# Antibody side chains at the surface of nuclear transport factor 2

The target is nuclear transport factor 2 from a jawed vertebrate, a protein that carries Ran into the nucleus. The binding site spans a helix near its amino terminus, together with neighboring strands and loops.

Target sequence: MAESPMWEQVGASFVHLYYRHFDADRVQLSALYTEASCLSWEGEQFQGKSAIMEKMLNLPFQKIQHSITSQDHQPAPDNCILSMVVGQLKVDEEPVMGFHQLFILKNMNDKWICTNDIFRLALYNFA

Starting antibody Fv: VH: QVQLVQSGAEVKKPGSSVKVSCKASGGTFSSVWWHWVRQAPGQGLEWMGEIFPMVDARDYNQRFKGRVTITADESTSTAYMELSSLRSEDTAVYYCARVHIVFIIFLIAIWGQGTLVTVSS VL: DIVMTQTPLSLSVTPGQPASISCRSSQSLTVLGLNTYLHWYLQKPGQSPQLLIYEASNRFSGVPDRFSGSGSGTDFTLKISRVEAEDVGVYYCMQDLTLTATFGQGTKLEIK

Numbering runs sequentially along each chain rather than following an antibody scheme. All structures and binding effects described here are computed, not measured. Each trial makes one mutation in the incumbent, the best design so far.

## Trial 1: Heavy-chain p.Trp33Phe

Heavy-chain Trp33, in CDR-H1, rests against target His16 and Leu17. With phenylalanine, the design is predicted to bind much more tightly and becomes the incumbent.

The smaller ring keeps both partners and adds target Ser13, while heavy-chain Ser31, Val55 and Ile101 gain packing contacts. A single ring probably fits this helix better, letting the surrounding loops settle.

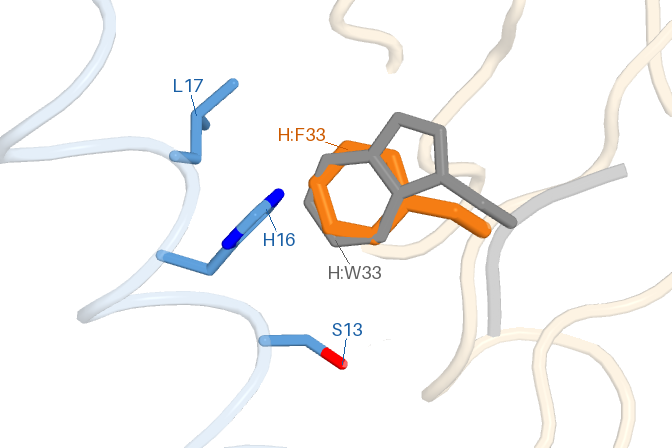
Heavy-chain p.Trp33Phe, with the old side chain gray, the new one orange, and target Ser13, His16 and Leu17 blue. Dashes in these pictures mark polar contacts in a single prediction; the text counts only contacts that most of the models share.

## Trial 2: Light-chain p.Leu99Asp

Light-chain Leu99, in CDR-L3, touches target Arg20, His21 and Ala24, and its backbone hydrogen-bonds to that arginine. Computed binding goes down with aspartate, so the incumbent stands.

Only the packing against target Arg20 survives, and no salt bridge forms. This patch appears to suit a nonpolar side chain better than a short, charged one.

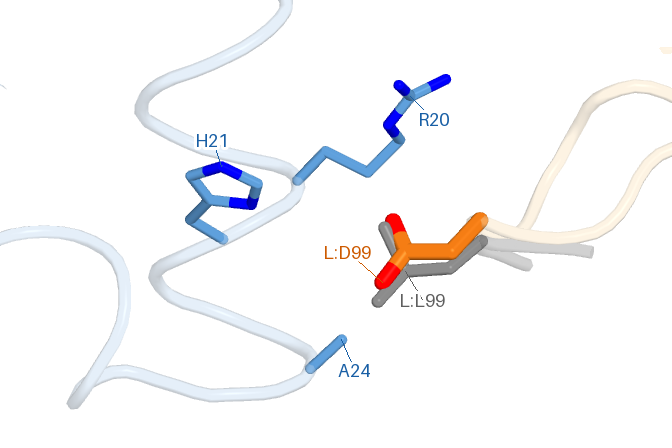
Light-chain p.Leu99Asp beside target Arg20, His21 and Ala24.

## Trial 3: Heavy-chain p.Ser31His

In CDR-H1, heavy-chain Ser31 lies against target Gln9 and Val10, hydrogen-bonding to Gln9 and, through its backbone, to target Ser13. The histidine variant is a poorer predicted binder and is set aside.

Histidine reaches target Met6 but gives up both the bond and the packing with Gln9. Losing touch with that glutamine altogether may account for the decline.

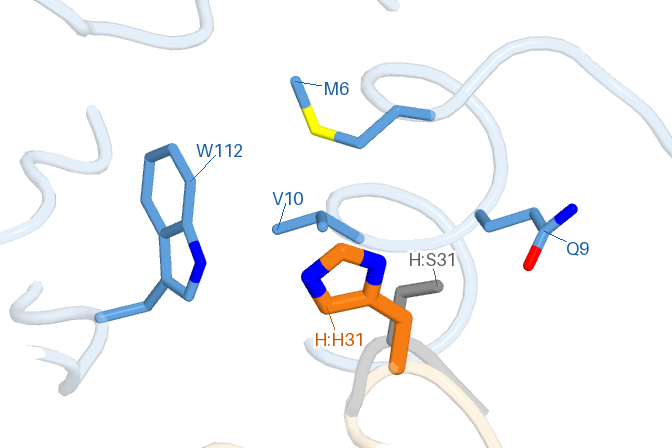
Heavy-chain p.Ser31His with target Met6, Gln9, Val10 and Trp112.

## Trial 4: Heavy-chain p.Ile104Phe

Heavy-chain Ile104, in CDR-H3, meets target Ile68 and Gln71. Phenylalanine outperforms it in silico by a wide margin and is carried forward.

The ring spans target Glu8 and Ala12 on the helix and Gln71 and His73 on a strand. Elsewhere, heavy-chain Asp59 gains a hydrogen bond to target Gln28, while heavy-chain Glu50 loses its salt bridge to target Arg20. The benefit could come from removing an awkwardly placed isoleucine, or from these wider shifts, as much as from the ring itself.

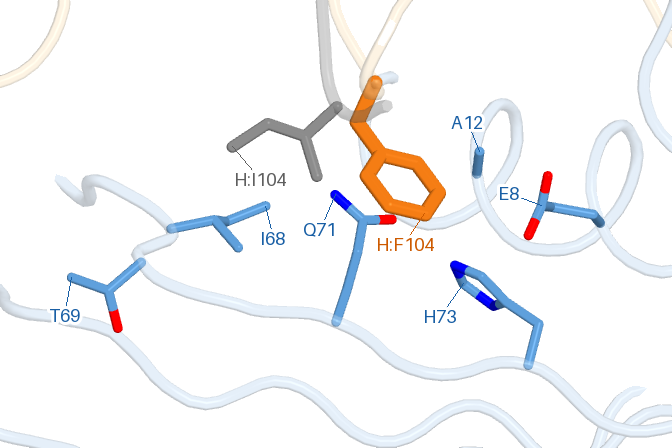
Heavy-chain p.Ile104Phe among target Glu8, Ala12, Ile68, Gln71 and His73.

## Trial 5: Heavy-chain p.His100Lys

Heavy-chain His100, in CDR-H3, leans on target Met1. Lysine leaves computed binding essentially unchanged, and the incumbent stays.

The lysine finds no lasting partner, and heavy-chain Ile110 and light-chain Phe60 also release target Met1. Packing on this probably mobile terminus seems to contribute little.

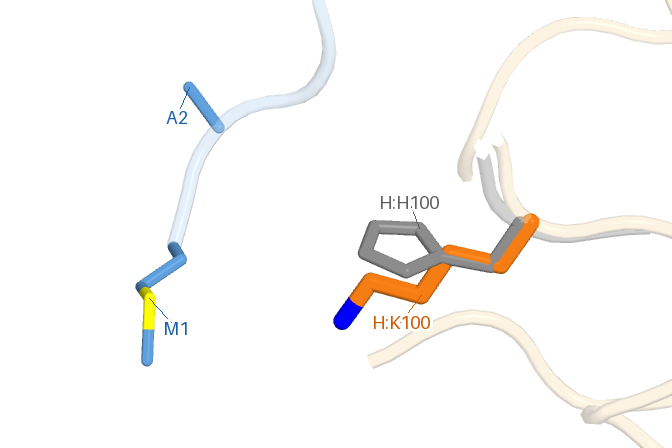
Heavy-chain p.His100Lys near target Met1 and Ala2.

## Trial 6: Heavy-chain p.Arg98Lys

At the base of CDR-H3, heavy-chain Arg98 forms a salt bridge with target Glu3. The lysine variant is predicted to bind more weakly, so arginine remains.

Lysine still makes the bridge, leaving the decline unexplained by the contacts. Arginine's broad guanidinium group may offer better geometry or support the loop.

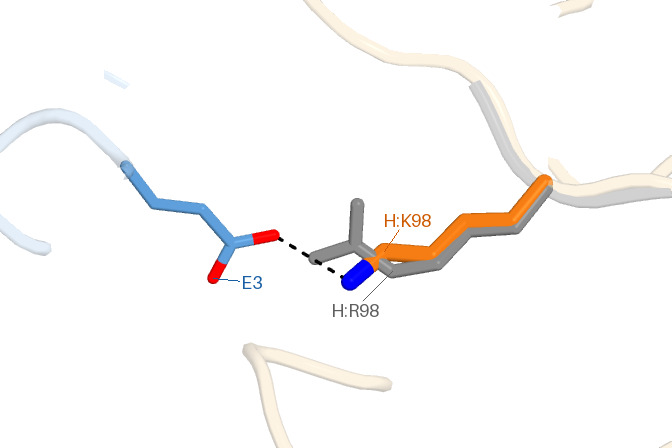
Heavy-chain p.Arg98Lys opposite target Glu3.

## Trial 7: Heavy-chain p.Ala57Ile

Heavy-chain Ala57, in CDR-H2, touches only target Leu17. Computed binding goes up with isoleucine, making this variant the incumbent.

The new side chain also reaches target His21, Gln28, Ala31 and Leu32, and neighboring loop residues engage target Lys111. A larger, branched residue plausibly fills space between the helices that alanine leaves open, although not every added contact need matter.

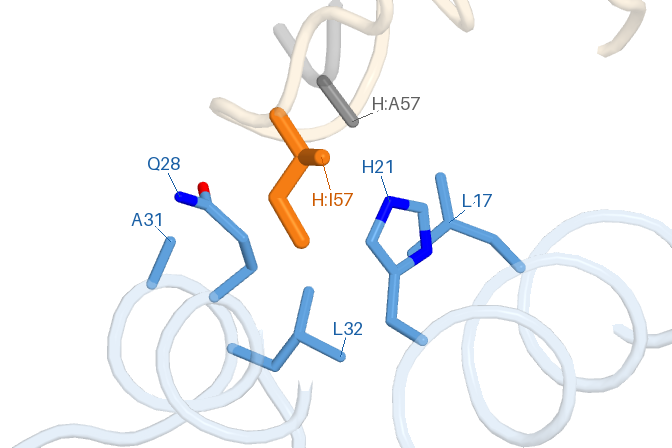
Heavy-chain p.Ala57Ile with target Leu17, His21, Gln28, Ala31 and Leu32.

## Trial 8: Heavy-chain p.Phe103Asn

Heavy-chain Phe103 sits in CDR-H3 without a persistent target contact. Asparagine performs about equally in silico and is not adopted.

It also stays clear of the target, which probably explains why such different chemistry is tolerated.

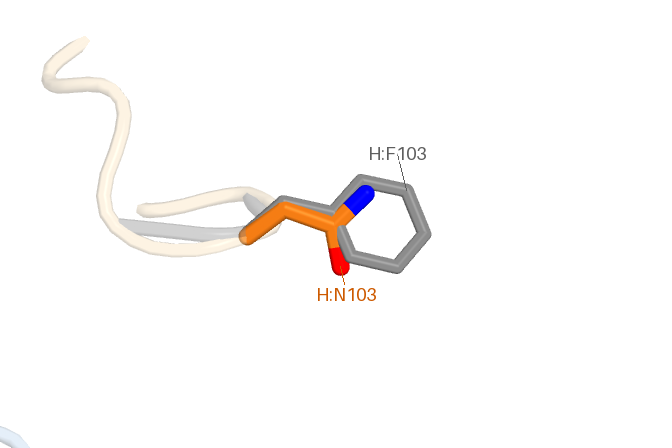
Heavy-chain p.Phe103Asn, with no target residue near enough to draw.

## Trial 9: Heavy-chain p.Phe52Leu

In CDR-H2, heavy-chain Phe52 covers target Ser13 and Leu17. The leucine variant is a better predicted binder and replaces the incumbent.

Leucine keeps both contacts, and heavy-chain Met54 now settles against target Val10 and Ser13. A hydrogen bond and a salt bridge to target Lys111 disappear. The smaller hydrophobic residue may allow a closer fit to the helix that outweighs those losses.

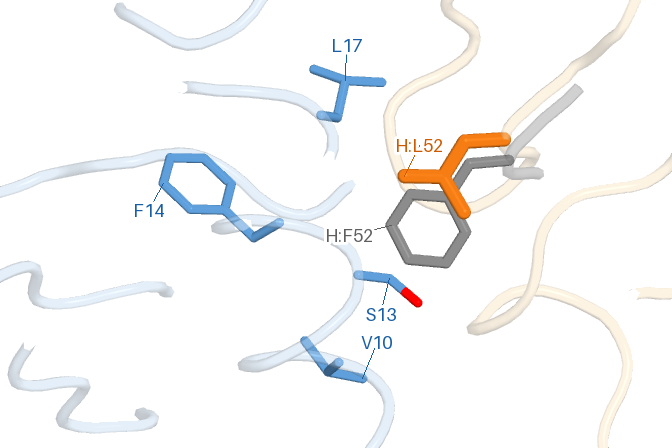
Heavy-chain p.Phe52Leu alongside target Val10, Ser13, Phe14 and Leu17.

## Trial 10: Light-chain p.Thr98Gly

Light-chain Thr98, in CDR-L3, hydrogen-bonds through its backbone to target Arg20. Computed binding holds level with glycine, and the incumbent is retained.

The bond persists, as it requires no side chain. Target Arg20 loses two neighboring backbone bonds but regains its salt bridge with heavy-chain Glu50, possibly an even exchange.

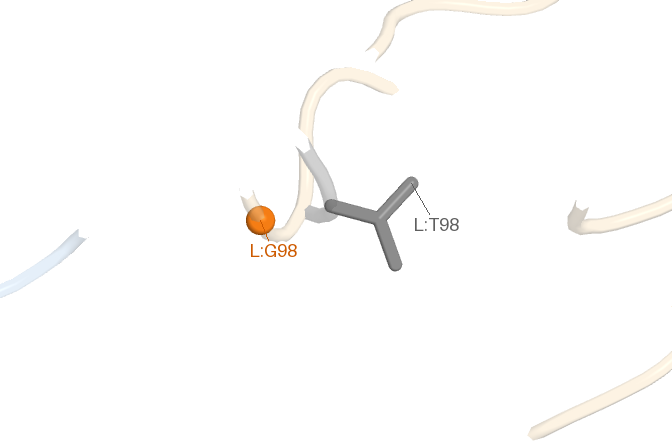
Light-chain p.Thr98Gly, with no target residue within drawing range.

## Trial 11: Heavy-chain p.Ile57Thr

In the incumbent, heavy-chain Ile57 contacts target Leu17, Ala31 and Leu32. The threonine variant is predicted to bind about as tightly, so isoleucine stays.

Threonine holds only target Leu17, while heavy-chain Asp59 gains packing on target His21. Both residues branch at the beta carbon, suggesting that this shape matters more than isoleucine's extra reach.

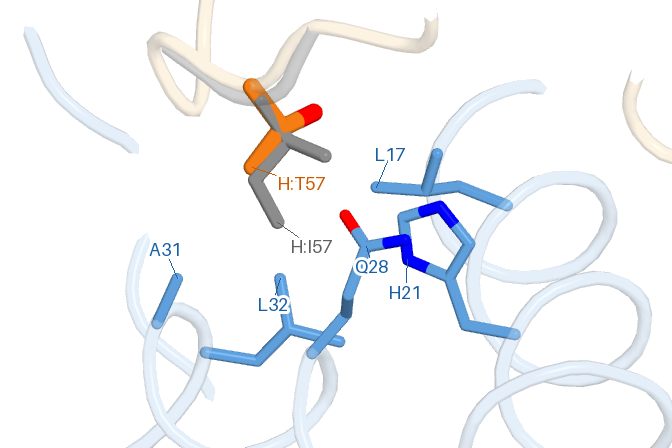
Heavy-chain p.Ile57Thr with target Leu17, His21, Gln28, Ala31 and Leu32.

## Trial 12: Heavy-chain p.Val32Ala

Heavy-chain Val32, in CDR-H1, only grazes target Gln9 and Ser13. Alanine gives a comparable predicted binder and is not carried forward.

The shorter residue has no stable contact, so valine's marginal ones are probably dispensable.

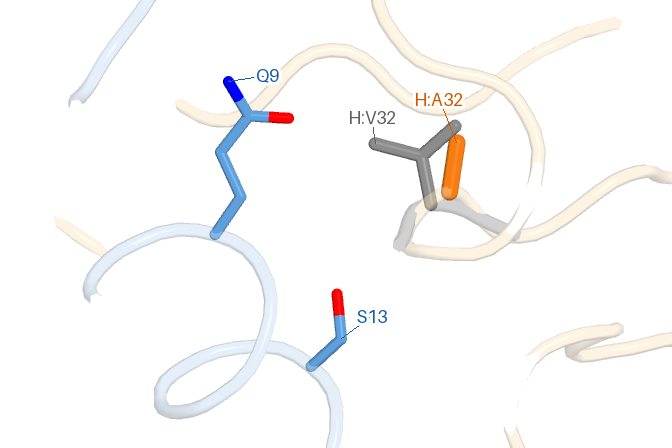
Heavy-chain p.Val32Ala near target Gln9 and Ser13.

## Trial 13: Heavy-chain p.Ser31Tyr

Heavy-chain Ser31 still rests against target Gln9 and Val10, with its hydrogen bonds to Gln9 and Ser13. Tyrosine roughly matches it in silico, leaving the incumbent in place.

Like histidine, tyrosine adds target Met6 and loses the bond to Gln9, but it continues to pack against that glutamine. This may explain the different outcomes, although the two mutations are made in different incumbents.

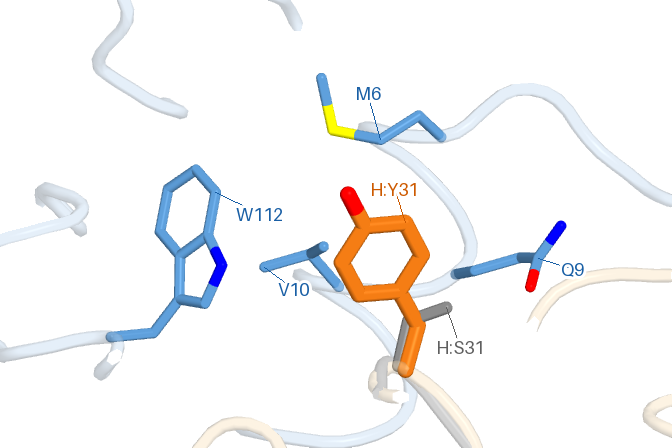
Heavy-chain p.Ser31Tyr with target Met6, Gln9, Val10 and Trp112.

## Trial 14: Heavy-chain p.Phe104Asn

Heavy-chain Phe104 lies across target Glu8, Ala12, Gln71 and His73. With asparagine, computed binding is about the same, and phenylalanine is kept.

Only the contact with target Gln71 remains, so the contacts do not explain this tolerance. The result suggests that trial 4 may owe more to removing isoleucine than to adding an aromatic ring.

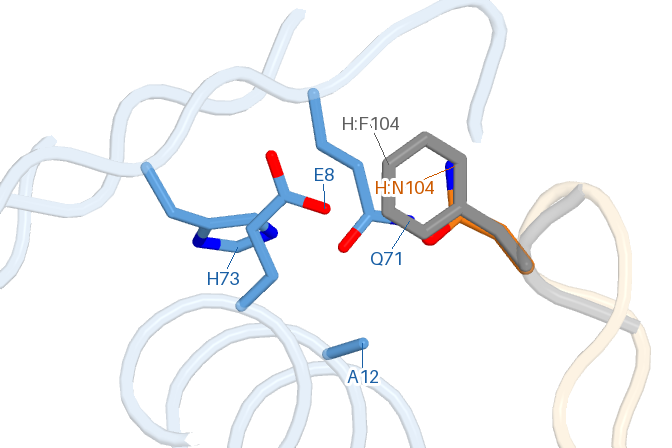
Heavy-chain p.Phe104Asn among target Glu8, Ala12, Gln71 and His73.

## Trial 15: Light-chain p.Thr98Asp

Light-chain Thr98 again starts with only its backbone bond to target Arg20. Aspartate makes no appreciable difference to predicted binding, and the incumbent stands.

The bond remains and no salt bridge appears. As with glycine, the backbone seems to do the work.

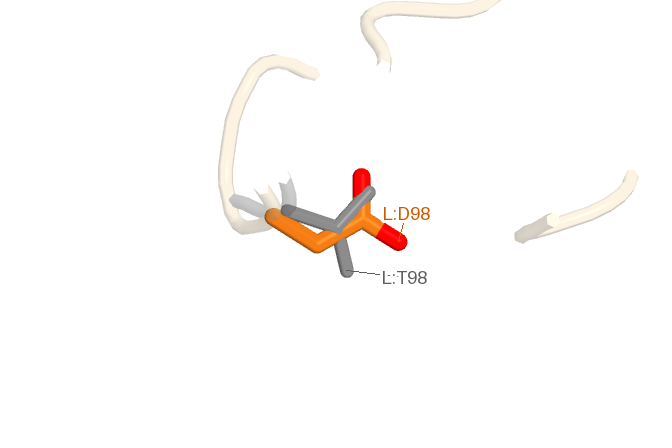
Light-chain p.Thr98Asp, with no target residue close enough to show.

## The resulting design

The best design is the incumbent from trial 9, carrying heavy-chain p.Trp33Phe/p.Phe52Leu/p.Ala57Ile/p.Ile104Phe and no light-chain mutation. It is predicted to bind much more tightly than the start, and its interface is modelled with confidence.

Final sequences: VH: QVQLVQSGAEVKKPGSSVKVSCKASGGTFSSVFWHWVRQAPGQGLEWMGEILPMVDIRDYNQRFKGRVTITADESTSTAYMELSSLRSEDTAVYYCARVHIVFFIFLIAIWGQGTLVTVSS VL: DIVMTQTPLSLSVTPGQPASISCRSSQSLTVLGLNTYLHWYLQKPGQSPQLLIYEASNRFSGVPDRFSGSGSGTDFTLKISRVEAEDVGVYYCMQDLTLTATFGQGTKLEIK

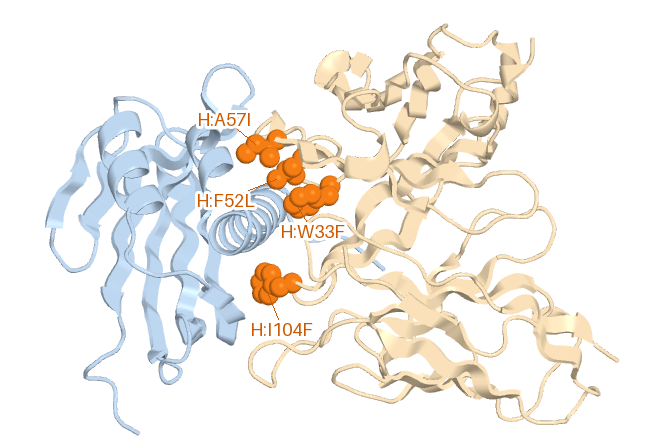
The final complex, with the target pale blue, the binder pale orange and the side chains that differ from the start as orange spheres.

## What this target wants from a binder

The predictions favor moderately sized hydrophobic residues along the target helix from Gln9 to Leu17: phenylalanine at heavy-chain 33 and leucine at 52, beside the untested heavy-chain Met54 and Phe106. Heavy-chain 57 suits a beta-branched residue, either isoleucine or threonine. Heavy-chain 104 accepts phenylalanine or asparagine, and heavy-chain 31 accepts serine or tyrosine, both of which stay against target Gln9.

Toward the edges, the predictions favor heavy-chain Arg98 opposite target Glu3 and light-chain Leu99 against target Arg20, His21 and Ala24. Heavy-chain 32, 100 and 103 and light-chain 98 tolerate the replacements tried. They disfavor the bulkier tryptophan at heavy-chain 33 and phenylalanine at 52, as well as heavy-chain His31, Ala57, Lys98 and Ile104. Aspartate at light-chain 99 is also best avoided on this computed evidence, despite the positive charge beside it.